# Fitting a helical minibinder to PaaD

The target is PaaD, a ring-1,2-phenylacetyl-CoA epoxidase subunit from Pseudomonadota: MLSSDPFQLTPCHGARMSDQPAGSSTAESLRQSLRQVIDPEVGLDIVELGLVYDIRFAGNRVEVDFTMTTPSCPMSAMIEDDIRGVLAAALPPGTDIATRLVWEPPWEPSMMSGQARQHFGW

The starting binder has 89 residues: SSRYAEYIRRFIRRTRERFFPALLREARRRGIDVRRLRRLIREFNRRADEALRRGRFRREEIAFLRRLFFRLSLKFPEVRRNFWRNFNQ

Structure prediction before any mutation:
Amino acid sequence: MLSSDPFQLTPCHGARMSDQPAGSSTAESLRQSLRQVIDPEVGLDIVELGLVYDIRFAGNRVEVDFTMTTPSCPMSAMIEDDIRGVLAAALPPGTDIATRLVWEPPWEPSMMSGQARQHFGW
Amino acid sequence: SSRYAEYIRRFIRRTRERFFPALLREARRRGIDVRRLRRLIREFNRRADEALRRGRFRREEIAFLRRLFFRLSLKFPEVRRNFWRNFNQ
């Protein structure tokens, strides 16, 4: 039997990520840059909302999986463009930036940072 | 854009016709006092009616309506999941 309540694990959202040593230009650094991307319908950045599912490096390529709090999404293209712009400014010229809107797992409120959850009294 | 405005109209309509009734049913089932919920619903509806009559949505109006929905939906996650699952039906 798996854990009886998988949602009672220690928080795995952004507040529990270990800090990298100073000067790291890793997925954590890019994730912090993505705090510039605001979901205008919620009014918080996509990192606090838990919308950035993964950041991966493969050679000269950076891949970002992101989602939206709502599955019907005319806003997704705007958010995707904002992500690309932030990453392009943070990465060397010529870096191949791929963004992917994903719906699995479906976003849930428990994916928000502890700070964001407190903001909404959740 | 006209696509975004159509989405917001659909969002308002589905919220009023589907989300709020389901929200109130679930709140009553849990024994939760619905007086505050009904006040928030009335405020949503008042603001939505003003925007719909004008025929244009101001950014701050959209933000208010979407944030109010978001706050309420966090309190009732099953109602939230069902709403979005059926949004385009």

The site is mostly loops and spans three stretches of the target: one around the acidic E41 and nonpolar V42, one from T69 to M75, and an aromatic-rich one from W107 to W122. The binder meets them mainly with helices 1, 3 and 4. All structures and binding effects described here are computed predictions, and none has been measured.

Each variant is made from the working design, the best binder so far, which at first is the starting one. Residues belong to the binder unless identified as the target's.

## Helix 1 and the middle of the site

Problem: Y7, in helix 1, rests against target S72 and P74. What is the verdict on Y7->D?

Solution: Unfavourable; predicted binding goes down, and the substitution is not kept. D7 only grazes target S72, and the binder shifts. I8 and R66 gain contacts around target P74, but Y4 and R67 lose their hydrogen bonds to target E41 and V42. A short, charged side chain probably cannot replace a ring lying against proline.

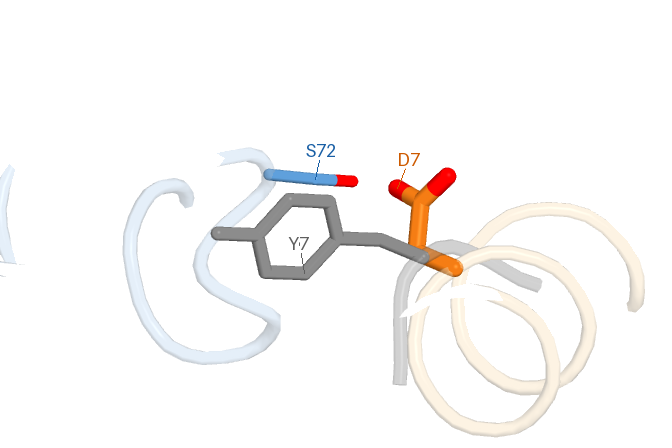
Y7->D near target S72, with the old binder laid onto the new pose, the old side chain gray, the new one orange and the target blue. Only one of the repeated predictions is pictured each time, with dashes for its possible hydrogen bonds; only those that persist from model to model count as bonds in the text.

Problem: R67, in helix 3, touches target V42 and hydrogen-bonds to its backbone, while W84, in helix 4, covers target T70 and P71. Would dropping R67->W + W84->T mean missing a better binder?

Solution: No, drop it; predicted binding declines sharply. No reliable bound arrangement emerges, so there are no new contacts to interpret, and the two effects cannot be separated.

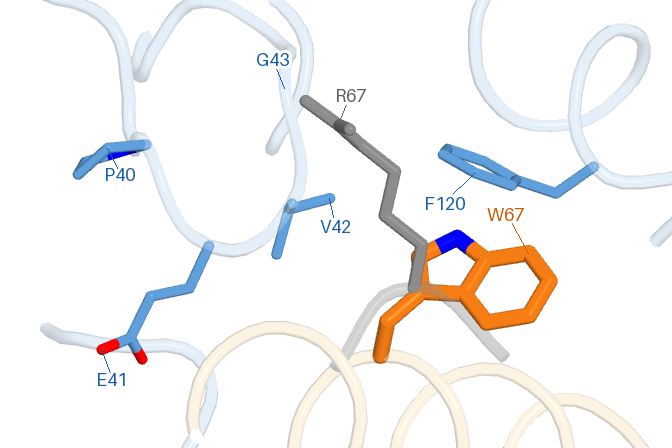
R67->W beside target P40, E41, V42, G43 and F120.

Problem: N45, in helix 2, has no lasting target contact. L74, in helix 3, nestles among target P109, M112, F120 and W122, and its backbone hydrogen-bonds to the last. Is the binder worse after N45->E + L74->P?

Solution: Yes, it is predicted to bind far worse and cannot be placed with confidence. Proline probably distorts helix 3 while removing leucine's packing, though E45 may contribute.

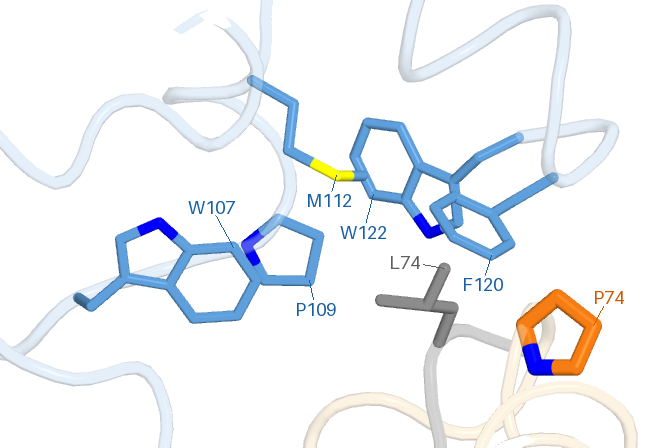
L74->P laid onto the earlier pose, among target W107, P109, M112, F120 and W122.

Problem: R67 holds target V42 through packing and a hydrogen bond. Would R67->L alone tighten or loosen the grip?

Solution: Neither, likely; modelled binding is about level, and the working design stays. L67 only brushes target E41 and V42, which suggests that the arginine's contacts are dispensable here.

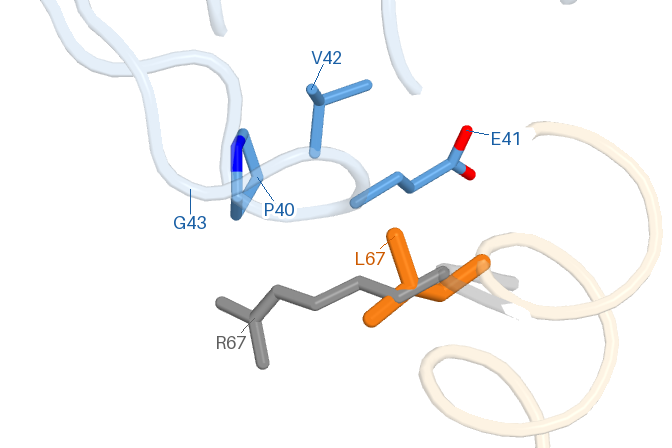
R67->L beside target P40, E41, V42 and G43.

Problem: W84 lays its broad ring over target T70 and P71. How does W84->Q rate for binding?

Solution: Very unfavourable; predicted binding falls steeply, leaving no trustworthy pose. A flexible, polar glutamine presumably lacks the flat surface that suits this loop.

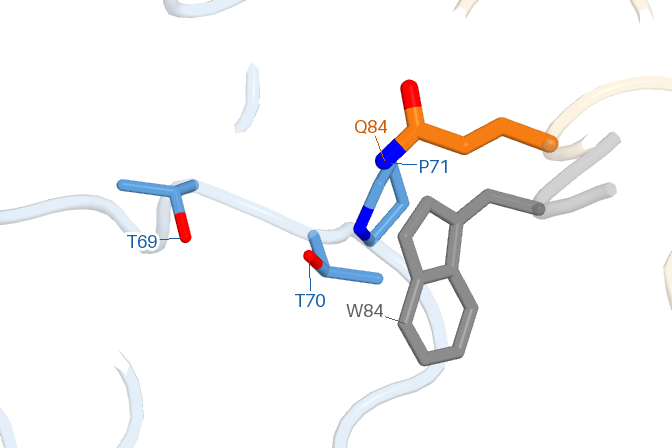
W84->Q next to target T69, T70 and P71.

## Helix 3 and its flanking contacts

Problem: F70, in helix 3, sits among target V42, T69, W107, M112 and F120. Would leaving out F70->Y sacrifice a better binder?

Solution: No, leave it out; computed binding is far weaker, and no convincing complex forms. Tyrosine adds only a hydroxyl, so this largely nonpolar pocket may lack either room or a hydrogen-bonding partner for it.

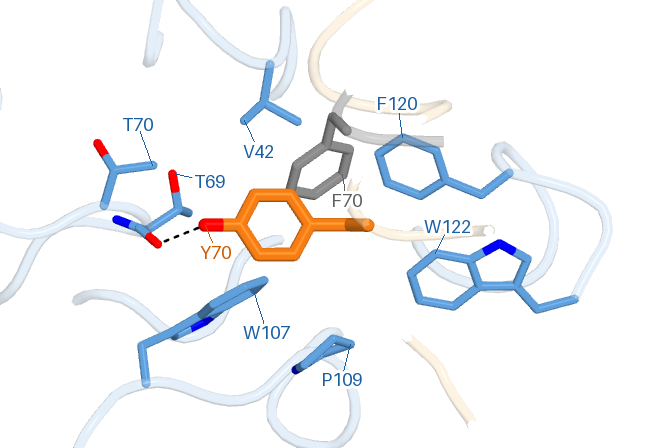
F70->Y among target V42, T69, T70, W107, P109, F120 and W122.

Problem: Y7 leans on target S72 and P74, and F70 fills the pocket beside target W107. Does Y7->T + F70->V bind worse than the working design?

Solution: Yes, far worse in the prediction, with the binder's position uncertain. Both rings give way to short, branched side chains that probably reach less far and suit a helix less well.

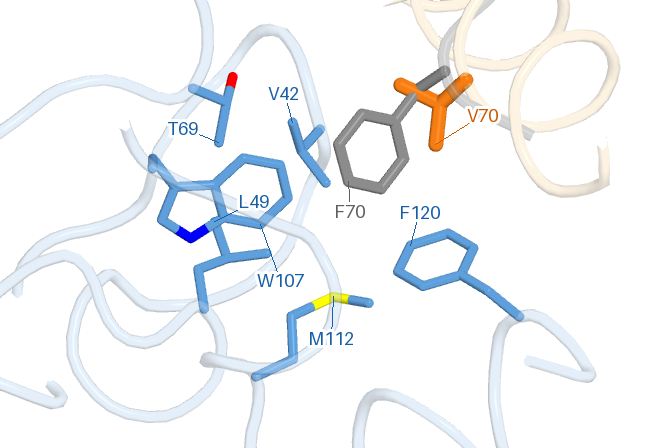
F70->V laid onto the earlier pose, among target V42, L49, T69, W107, M112 and F120.

Problem: R71, in helix 3, lies along target F120. Would R71->M strengthen or weaken the hold?

Solution: Probably neither; predicted binding is about the same, and the substitution is not adopted. M71 also lies against target F120, suggesting that this contact needs no positive charge.

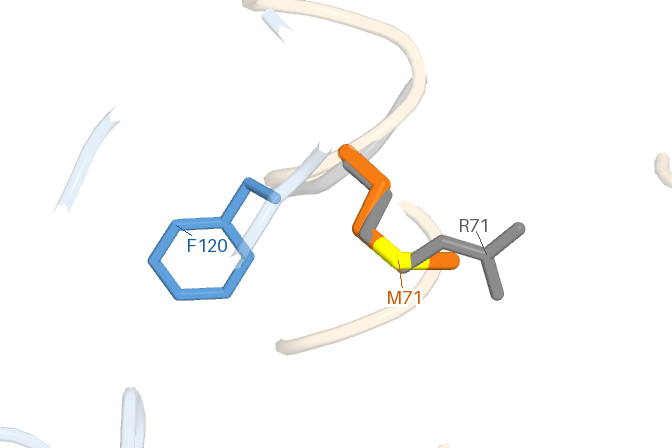
R71->M beside target F120.

Problem: F70 occupies the nonpolar pocket, and K75, further along helix 3, hydrogen-bonds to the backbone of target G121. What verdict does F70->Y + K75->R earn?

Solution: Strongly unfavourable; expected binding drops, and no dependable pose is found. F70->Y does much the same alone, so it could explain the result, and R75 brings no evident rescue.

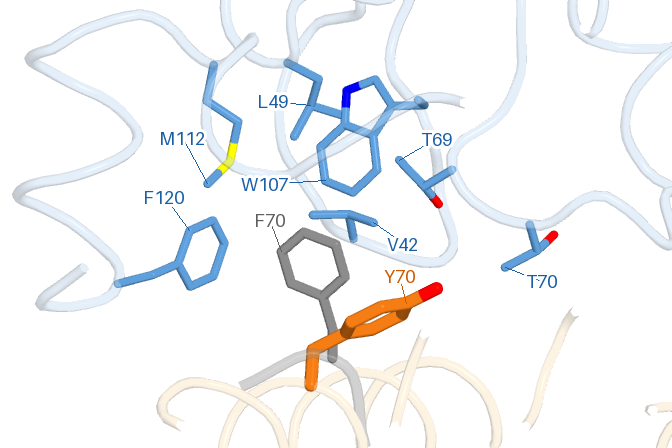
F70->Y laid onto the earlier pose, with target V42, L49, T69, T70, W107, M112 and F120.

Problem: Y7 meets target S72 and P74, while R71 meets target F120. Would discarding Y7->G + R71->H mean losing a better binder?

Solution: No, discard it; predicted binding declines greatly. H71 still touches target F120, but G7 scarcely reaches its partners. I8, R59 and R66 gain contacts, while Y4 loses its hydrogen bond to target E41, and F70 and L74 leave target M112. Since position 71 tolerates methionine, the missing Y7 ring and glycine's flexibility are the likelier causes.

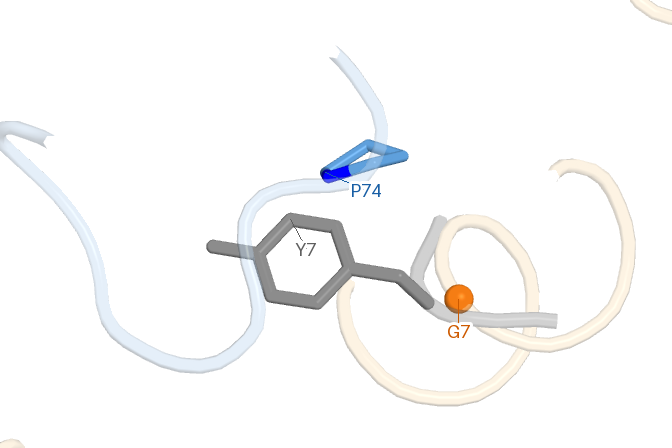
Y7->G near target P74, with the old binder laid onto the new pose.

Problem: W84 spans target T70 and P71. Is the binder poorer after W84->S?

Solution: Yes, it is modelled to bind far worse, with no clear placement. Serine, like glutamine, is smaller and more polar than tryptophan, strengthening the inference that this position needs a large packing surface.

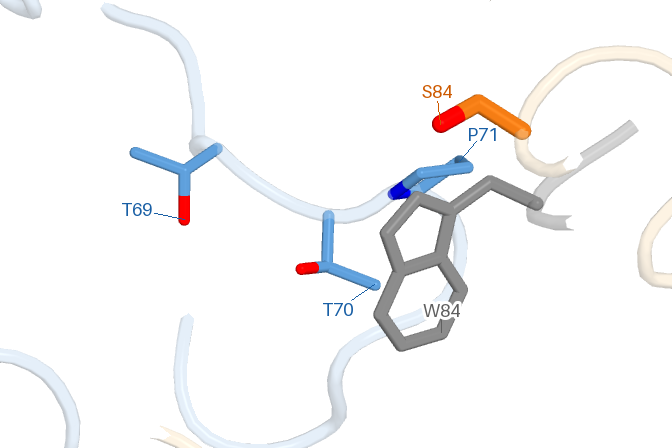
W84->S next to target T69, T70 and P71.

## The polar contacts and the pocket

Problem: Y4, in helix 1, hydrogen-bonds to target E41 and touches target P74 and M75. R66, in helix 3, forms a salt bridge with that same glutamate. Would Y4->F + R66->K tighten or loosen the grip?

Solution: Loosen it, by prediction. F4 keeps the packing but loses the hydrogen bond, while K66 keeps the salt bridge and adds a hydrogen bond to target T70. The missing hydroxyl is a plausible cause, although neither substitution is tested alone.

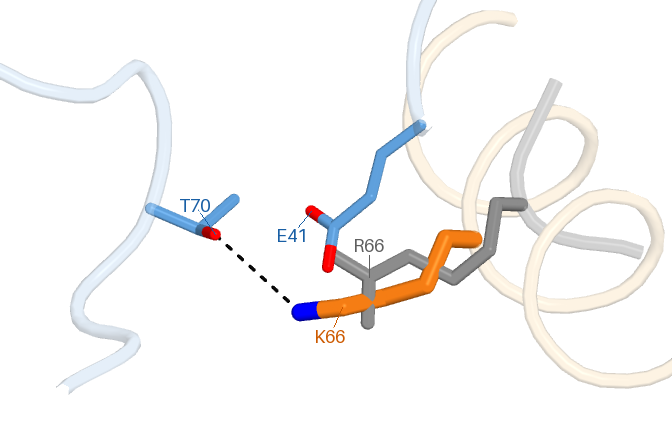
R66->K beside target E41 and T70.

Problem: F70 sits in the pocket, and N88, in the binder's tail, hydrogen-bonds to target S72. How should F70->Y + N88->L be judged?

Solution: Very unfavourable; computed binding falls heavily, and the complex is again ill-defined. The tyrosine probably suffices to explain this, masking any effect of L88.

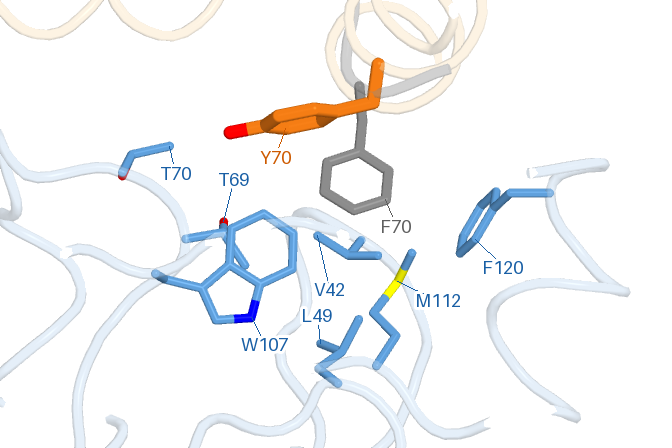
F70->Y laid onto the earlier pose, amid target V42, L49, T69, T70, W107, M112 and F120.

Problem: F70 and L74, a helical turn apart, both contact target M112 and F120. Would skipping F70->M + L74->M mean overlooking a better binder?

Solution: No, skip it; predicted binding is far lower. M70 touches target W107, P109 and F120, and M74 touches target P109, R117 and W122. Despite gains elsewhere, neither reaches target M112, and positions 67 and 70 stop packing against target V42. Flexible methionines may supply the right chemistry without the shape this pocket favors.

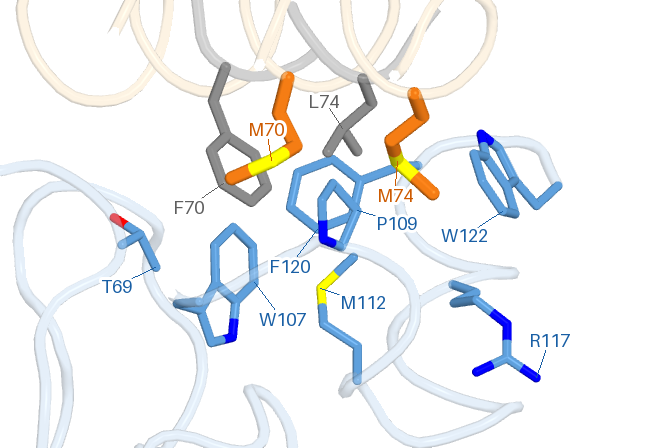
F70->M + L74->M among target T69, W107, P109, M112, R117, F120 and W122.

## The rim of the interface

Problem: R3, in helix 1, makes no consistent target contact, and F87, in the tail, rests on target S72. Does R3->L + F87->H make a worse binder?

Solution: Yes, it is predicted to bind worse. L3 likewise has no stable partner, and H87 only skims target P71 and S72. Looser tail packing may be responsible, though an effect of L3 cannot be excluded.

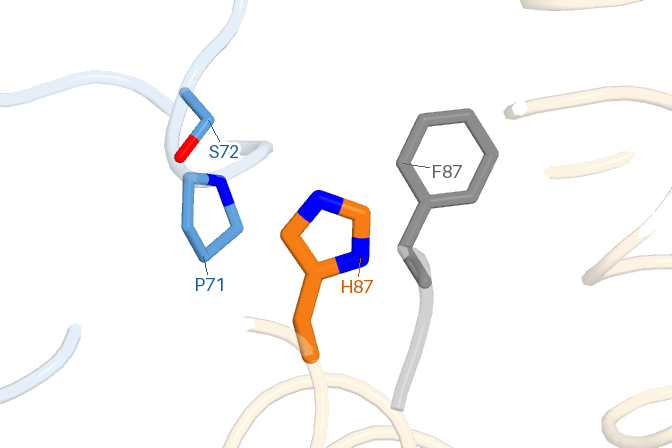
F87->H near target P71 and S72.

Problem: K75 donates a hydrogen bond to the backbone of target G121. Would K75->E firm up or slacken the hold?

Solution: Slacken it; modelled binding is weaker, so the starting binder remains the working design. E75 finds no lasting contact, probably because its carboxylate cannot donate to a backbone carbonyl as lysine does.

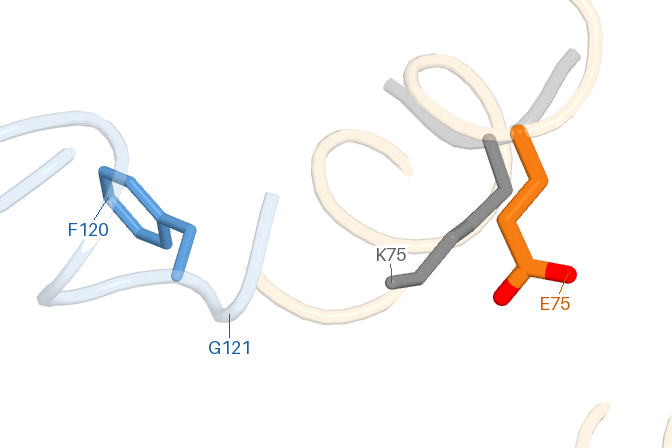
K75->E near target F120 and G121.

Problem: R71 touches target F120, and N88 hydrogen-bonds to target S72. What is the verdict on R71->G + N88->D?

Solution: Favourable; predicted binding goes up, and this becomes the working design. The backbone hydrogen bond to target W122 passes from L74 to G71, while D88 only grazes target S72. K75 now packs against target W122, F64 against target P6, and F70 against target L49. Removing the long arginine may let the target's tryptophan settle closer, but neither substitution can be credited alone.

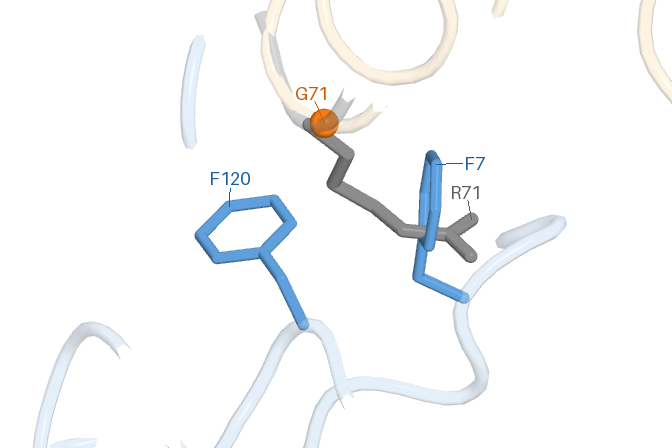
R71->G with target F7 and F120, the old binder laid onto the new pose.

Problem: In this working design, R80 of helix 4 hydrogen-bonds to the backbone of target T69 and touches target W107 and P109. Would dropping R80->H mean missing a better binder?

Solution: Yes, keep it; it is predicted to bind better and joins the working design. H80 lies against target E108 and P109, and the binder shifts. Y7 gains hydrogen bonds to target T70 and the backbone of target P71, and Y4 packs against target E41. F64 leaves target P6, and F70 leaves target V42 and L49. The compact ring may allow a seating that suits helix 1.

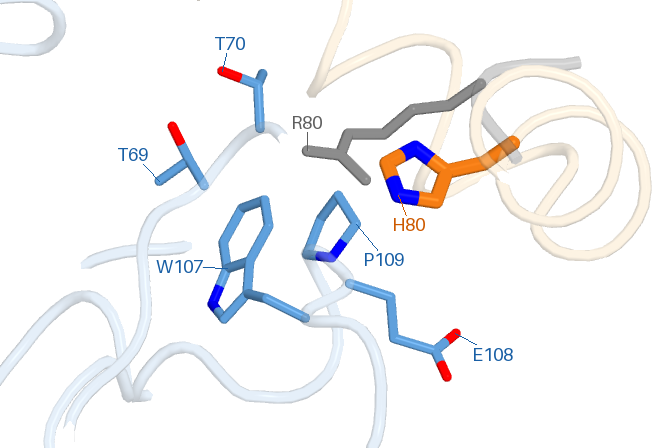
R80->H among target T69, T70, W107, E108 and P109.

Problem: A63, in helix 3, hardly reaches target E41. Is the binder worse than the working design after A63->N?

Solution: No, it is expected to bind better, and the substitution is kept. N63 hydrogen-bonds to the backbone of target P40 and E41, and its own backbone bonds to that of target E41. R67 and F70 regain target V42, while R67 gives up a hydrogen bond to the backbone of target H119. The short amide probably anchors the loop by satisfying its exposed backbone groups.

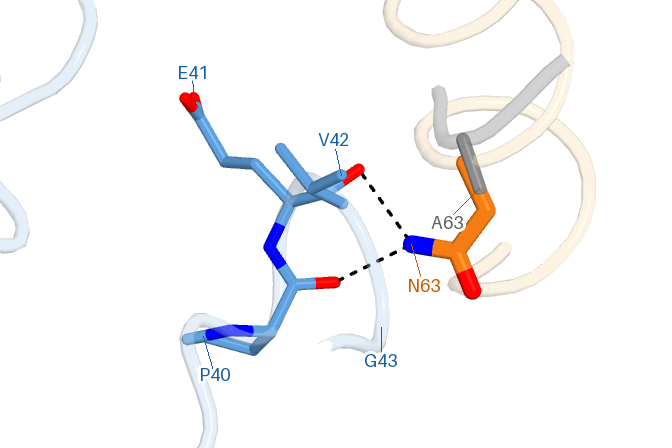
A63->N beside target P40, E41, V42 and G43.

## The whole interface

The best design carries A63->N + R71->G + R80->H + N88->D and is predicted to bind far better than the start: SSRYAEYIRRFIRRTRERFFPALLREARRRGIDVRRLRRLIREFNRRADEALRRGRFRREEINFLRRLFFGLSLKFPEVHRNFWRNFDQ

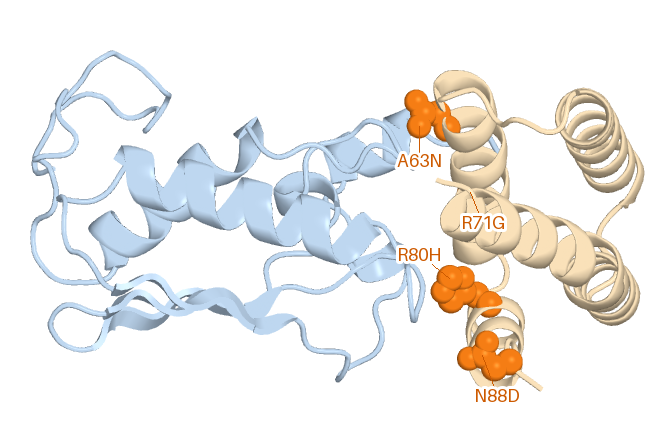
The final complex, with the target pale blue, the binder pale orange and the side chains that differ from the start as orange spheres.

The predictions favor a closely fitted nonpolar centre, with phenylalanine at 70 against target V42, W107 and F120, and leucine at 74 beside it. Along target T70 to P74 they favor broad rings, tyrosine at 7 and tryptophan at 84. Around target E41 they favor hydrogen-bond donors and a positive charge: asparagine at 63 and, on evidence from a paired substitution only, Y4 and R66.

The rim offers more freedom. Histidine at 80 improves predicted binding, as does G71 together with D88, and the starting binder tolerates leucine at 67 or methionine at 71. The predictions argue against tyrosine at 70, small or polar replacements for the rings at 7 and 84, and glutamate at 75. Less directly, they also discourage proline at 74 and methionines at both 70 and 74.